User: A tryptophan sits on a strand at the site this nanobody addresses on CutA, the divalent-cation tolerance protein of Archaeoglobus fulgidus.

Target: MHNFIYITAPSLEEAERIAKRLLEKKLAACVNIFPIKSFFWWEGKIEAATEFAMIVKTRSEKFAEVRDEVKAMHSYTTPCICAIPIERGLKEFLDWIDETVE

Starting binder: EVQLVESGGGLVKPGGSLRLSCAASGRTISKYTLAWFRQAPGKEREFVSAINANGNTFYADSVKGRFTISRDNAKNSLYLQMNSLRAEDTAVYYCAADGNPMRGLEEEYFDYWGQGTLVTVSS

In silico complex, binder last:
């Protein structure tokens, strides 16, 4: 089975560092990075920030290793790291993930 | 509220070492992200190093391999070991703290600041 793993980061530079580490360790086959606008509660008020979202494409059993690797390098103390199951995908794409991720 | 007081600055020759300390009071800072910033005369304040509550450390490229950040939660304190000091390290060094666990290391995110300690690297 396969997952997207959704991760947010404070900057493009940090998102790229995380993405490259996951790829170097063969924990991900591909990482998309895109800018997002975030609104969130903090100390009773809604704050806003510009962040970068990441979609990590990998096998479902890699979640714990991805989580631990990302948490160990992330500047946030409590980063968003959430698995999103791929219910269905193009077979050749999913096969490629299986061949690339170790 | 959190109060931060830096100490350990002084005059040192190039190639020398100093250890900066930052004592926190008012609240336990064990869940805070802690950082050192510095400001040289006539320049903007710049990031030096940070350590978050998980123990992850971050360094500006200009200090990597020479400076080591650490924290001691039992003493409610932050440290910066500065080795192989250079003239360009001359600056006022500031301790800073941020209690929001979902913010990065941008200067504007740090709510609490010390008054600074001067480090001068000179022959």
């Amino acid at each position: 089975m396969h997952n997207f793993i959704y991760i947010t980061a404070p900057s493009l530079e940090e998102a790229e560092r995380i993405a490259k580490r996951l790829l170097e360790k063969k924990l991900a086959a591909c990482v998309n990075i895109f800018p997002i606008k975030s609104f969130f509660w903090w100390e009773g008020k809604i704050e806003a920030a510009t962040e970068f979202a990441m979609i990590v494409k990998t096998r479902s059993e890699k979640f714990a290793e991805v989580r631990d690797e990302v948490k160990a390098m992330h500047s946030y103390t409590t980063p968003c790291i959430c698995a999103i199951p791929i219910e269905r995908g193009l077979k050749e794409f999913l096969d490629w993930i299986d061949e690339t991720v170790e | 509220e959190v109060q931060l007081v830096e100490s350990g600055g002084g005059l040192v020759k190039p190639g020398g070492s100093l250890r900066l300390s930052c004592a926190a009071s008012g609240r336990t800072i064990s869940k805070y992200t802690l950082a050192w910033f510095r400001q040289a005369p006539g320049k903007e304040r710049e990031f030096v190093s940070a350590i978050n509550a998980n123990g992850n450390t971050f360094y500006a490229d200009s200090v990597k391999g020479r400076f080591t950040i650490s924290r001691d939660n039992a003493k409610n304190s932050l440290y910066l070991q500065m080795n192989s000091l250079r003239a360009e390290d001359t600056a006022v060094y500031y301790c800073a703290a941020d209690g929001n666990p979902m913010r990065g290391l941008e200067e504007e995110y740090f709510d609490y600041w010390g008054q600074g300690t001067l480090v001068t690297v000179s022959s």

How do the two meet?

Reply: The binder's CDR3 rests on that tryptophan, target Trp42, through Asn100 and Pro101. Pro101 also makes backbone-to-backbone hydrogen bonds with target loop residues Thr77 and Thr78. From CDR2, Asn52, Asn54 and Asn56 hydrogen-bond to the target backbone where a helix runs into that loop. Numbering is sequential along each chain, with no antibody scheme. All structures and all verdicts on binding here come from computation, not measurement.

User: What happens in the first trial, with N100P and P101S?

Reply: The pair is disfavored by the calculation, so the starting design remains the current lead. Binder Pro100 only grazes target Trp42. Ser101 keeps the backbone bond to target Thr77 but loses the one to Thr78, along with proline's packing against Trp42 and Thr77. New contacts from binder Arg103 to target Phe40 and Trp42 apparently do not compensate.

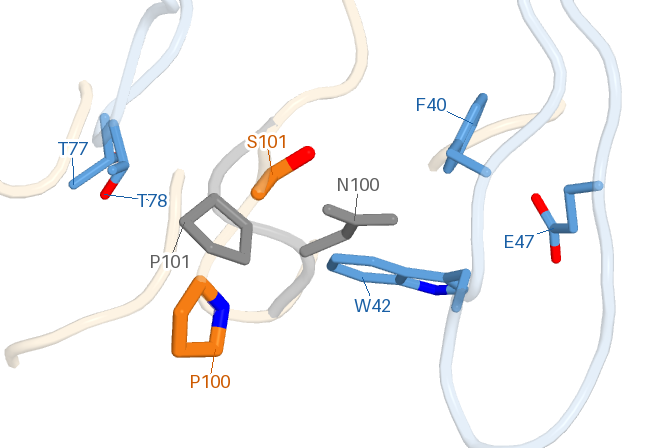
N100P and P101S near target Phe40, Trp42, Thr77 and Thr78, with old side chains gray, new ones orange and target residues blue. The close-ups each come from a single predicted structure, whose polar contacts are dashed; only those that persist from model to model count as bonds in the text.

User: What about N56Y with G104E?

Reply: They are predicted to diminish binding sharply. Binder Asn56 normally lies against target Ala72 and hydrogen-bonds to the backbone of Lys71, Ala72 and His74, while Gly104 skims target Pro10, Ser75 and Tyr76. The edited binder cannot be placed reliably, so its contacts are unknown, and either larger side chain could be responsible.

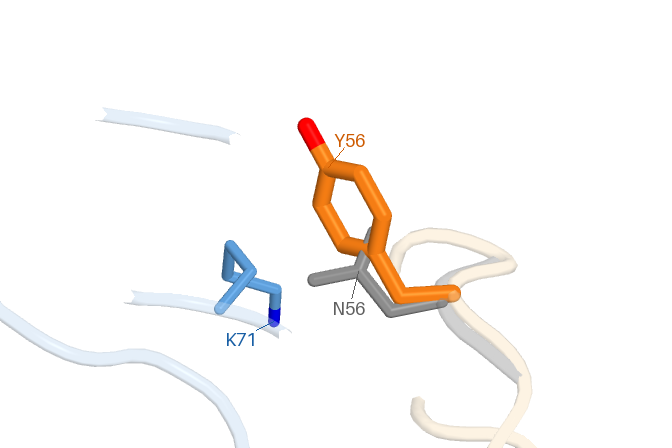
N56Y beside target Lys71, with the old binder laid onto the new pose.

User: And N52Q with R103V?

Reply: This trial is expected to reduce affinity greatly. Binder Asn52 bonds to the backbone of target His74 and Ser75, whereas Arg103 has only glancing contacts. Glutamine's extra carbon might push the amide out of register, but there is no dependable pose to show that, and the two edits are not separated.

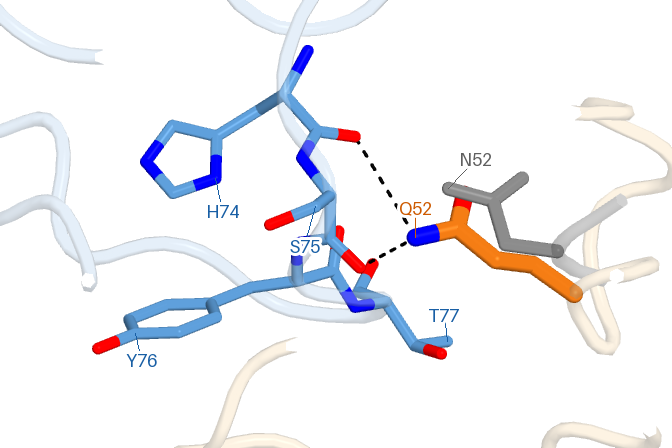
N52Q among target His74, Ser75, Tyr76 and Thr77.

User: How do N56H and R103H fare?

Reply: The calculation strongly disfavors them, and the binder's placement becomes uncertain. Histidine can form hydrogen bonds, but its ring may not reproduce the fit of binder Asn56 against the target's helix end. The edit at position 103 could also contribute.

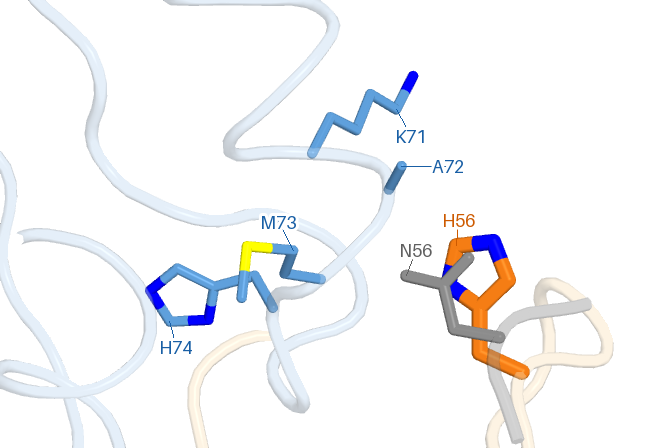
N56H beside target Lys71, Ala72, Met73 and His74.

User: What does N100I do alone?

Reply: It is predicted to diminish binding. Where binder Asn100 rests against target Trp42, isoleucine reaches Phe40 and Glu47 too. Binder Met102 also gains contact with target Phe40, and binder Arg27 forms a salt bridge with target Glu43. These gains do not explain the loss, though a nonpolar group beside charged Glu47 may carry a cost.

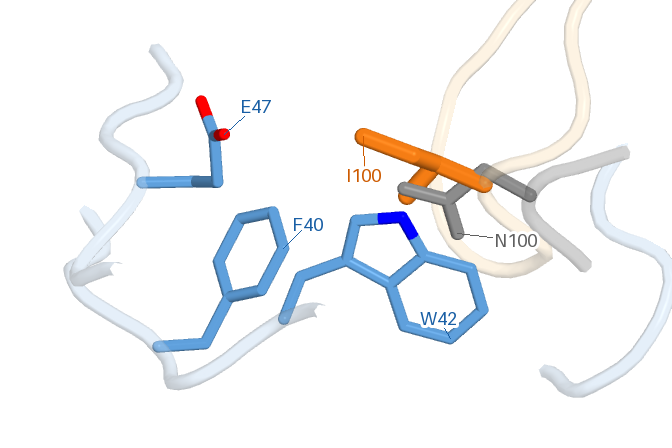
N100I near target Phe40, Trp42 and Glu47.

User: And N56F alone?

Reply: Affinity is expected to fall steeply, and no trustworthy pose emerges. This isolates binder position 56. A phenyl ring cannot replace asparagine's hydrogen bonds to the target backbone, which suggests that the helix end suits a compact amide.

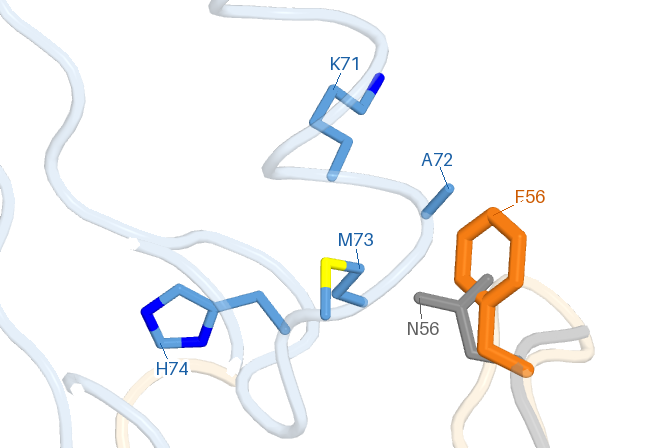
N56F beside target Lys71, Ala72, Met73 and His74.

User: What comes of I29V with M102F?

Reply: The pair is predicted to boost binding and becomes the current lead. Binder Met102 lies against target Thr78; phenylalanine keeps that contact and adds Phe40 and Trp42, plausibly because a flat, rigid ring packs well among other aromatics. Binder position 29, in CDR1, has no lasting target contact before or after. The contacts thus point toward Phe102, although neither edit is tested alone.

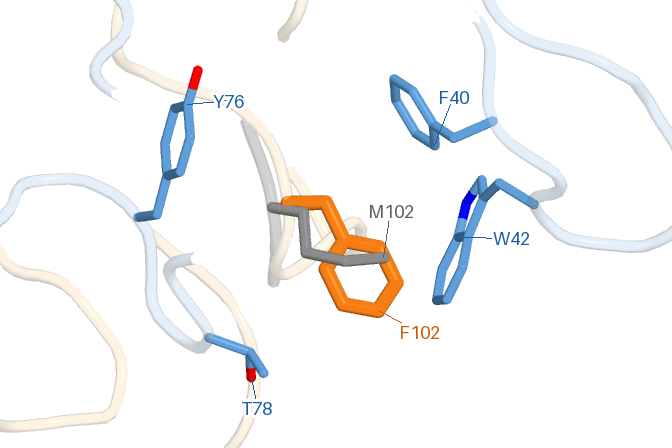
M102F among target Phe40, Trp42, Tyr76 and Thr78.

User: What does E106D do on that background?

Reply: Predicted binding is essentially unchanged, and the edit is not kept. It shortens a CDR3 side chain while preserving its charge, and neither version steadily engages the target.

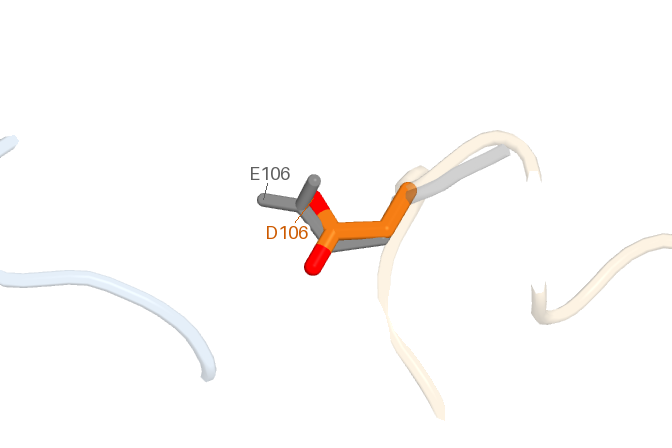
E106D, with no target residue close enough to draw.

User: How about Y109L?

Reply: It is slightly favored by the calculation and joins the current lead. Binder Tyr109 just brushes target Ala49, and leucine makes no persistent contact, so the interface offers no clear reason for the small gain.

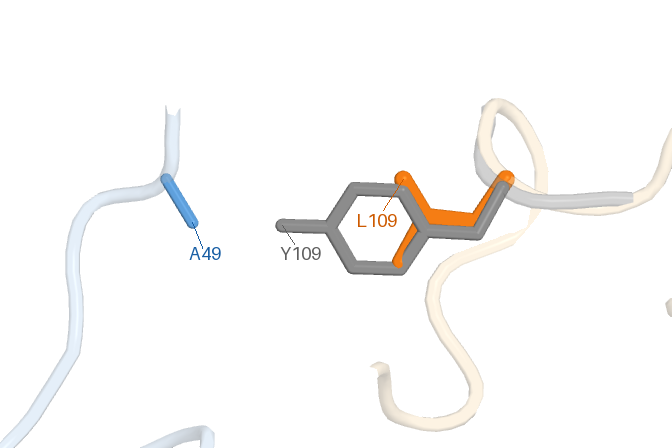
Y109L near target Ala49.

User: What happens with N56Y, P101Y and F102W together?

Reply: They are expected to reduce affinity severely, and the current lead stands. The binder gives up the Asn56 amide, while larger rings replace Pro101 and Phe102, both of which sit against target Trp42. Crowding is plausible, but the pose is too uncertain to show it or to assign blame.

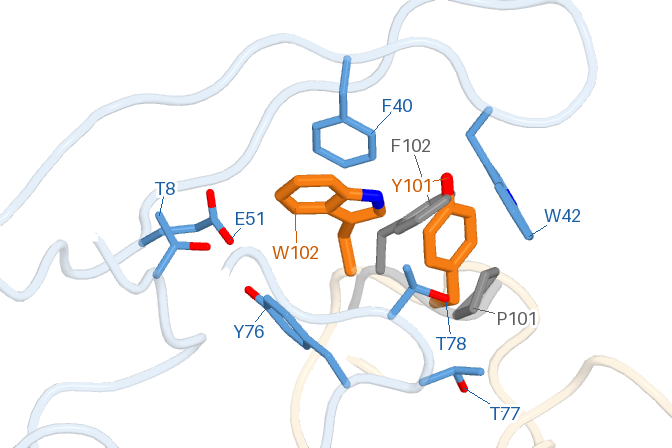
P101Y and F102W near target Phe40, Trp42, Tyr76, Thr77 and Thr78.

User: And Y32F?

Reply: The calculation is about neutral on it, so it is set aside. This CDR1 residue has no stable target contact with or without its hydroxyl. Binder Pro101 picks up packing against target Thr78, to no evident benefit.

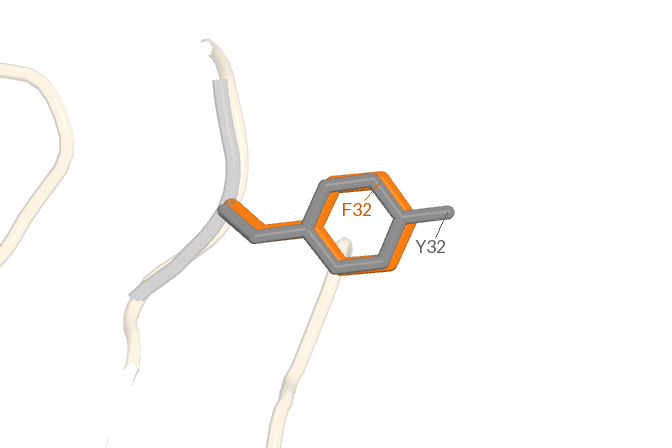
Y32F, with no target residue within drawing range.

User: What about N56E with P101R?

Reply: Binding is predicted to diminish drastically, with no reliable placement of the binder. Charged glutamate cannot donate hydrogen bonds to target backbone carbonyls as asparagine can. Arginine replaces the compact proline beside target Trp42 and Thr77 with a long, charged chain. Either could account for the loss.

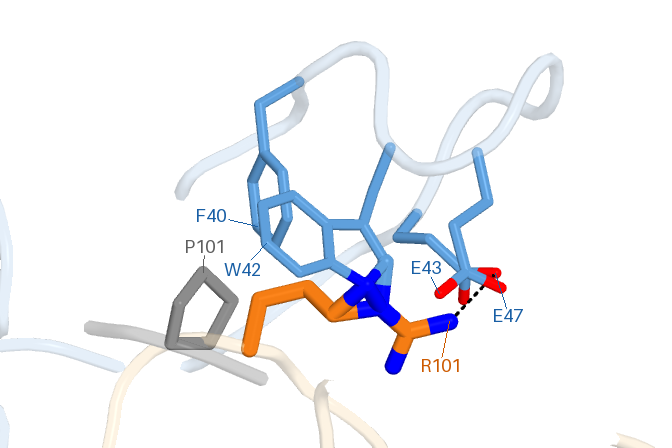
P101R near target Phe40, Trp42, Glu43 and Glu47, with the old binder laid onto the new pose.

User: How does N100H fare?

Reply: It is disfavored by the calculation. In the current lead, binder Asn100 touches target Trp42 and hydrogen-bonds to Glu47, and histidine does both. Elsewhere, however, binder Phe58, Pro101 and Phe102 lose their packing against target His74, Thr77 and Trp42, respectively, although Phe102 gains target Tyr76. Taken with the proline and isoleucine trials, this suggests that a small polar amide fits best here.

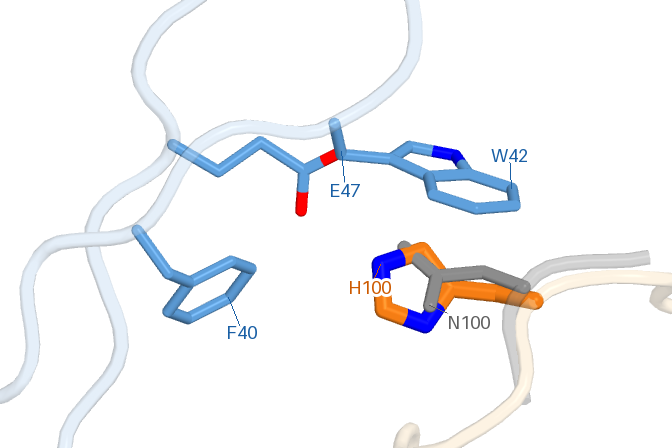
N100H beside target Phe40, Trp42 and Glu47.

User: What do Y32F, E106D and L109N do together?

Reply: The combination is expected to enhance affinity and becomes the current lead. None of these binder positions holds a steady target contact before or after, so contacts leave the gain unexplained. Y32F and E106D are each about neutral alone, but L109N has no separate trial, so its effect cannot be told apart from a joint one.

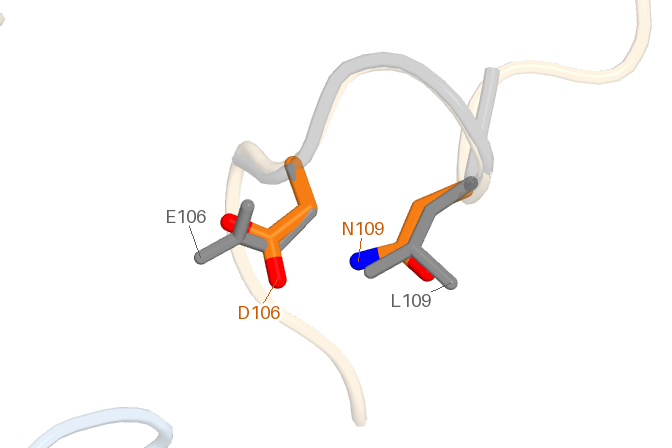
E106D and L109N, with no target residue near enough to draw.

User: Which design is best overall?

Reply: The current lead, carrying I29V, Y32F, M102F, E106D and Y109N relative to the start. The calculation strongly favors it over the starting design, and its interface is predicted with confidence.

Final binder: EVQLVESGGGLVKPGGSLRLSCAASGRTVSKFTLAWFRQAPGKEREFVSAINANGNTFYADSVKGRFTISRDNAKNSLYLQMNSLRAEDTAVYYCAADGNPFRGLDEENFDYWGQGTLVTVSS

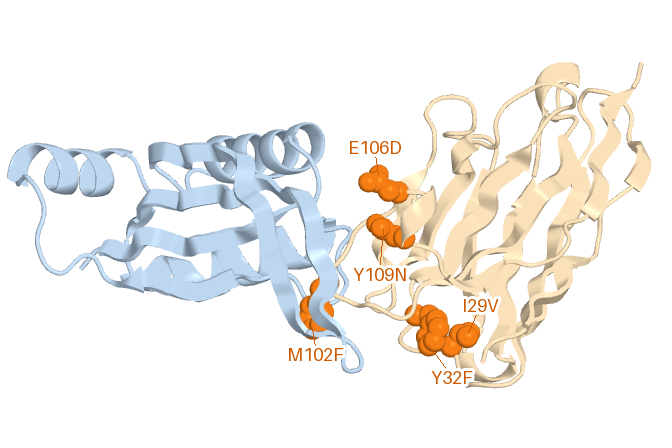
The whole final complex, with the target pale blue, the binder pale orange and side chains that differ from the start as orange spheres.

User: What does this target want from a binder?

Reply: The predictions favor short amides at binder positions 52, 54 and 56, hydrogen-bonding to the backbone of the target's helix end and adjoining loop. The evidence is firmest for Asn56; Asn52 is edited only in a pair, and Asn54 is untested. Binder Phe58 and Leu105, also untested, add nonpolar packing around target Ser75.

At the target's Phe40 and Trp42, the favored CDR3 has a small polar Asn100, a compact Pro101 whose backbone pairs with target Thr77 and Thr78, and an aromatic Phe102 spanning both rings and Thr78. Positions outside the interface, such as 32, 106 and 109, tolerate change.

The predictions argue against rings or charge at binder position 56, against replacing Asn100 or Pro101, and against assuming that extra contacts alone make a better design.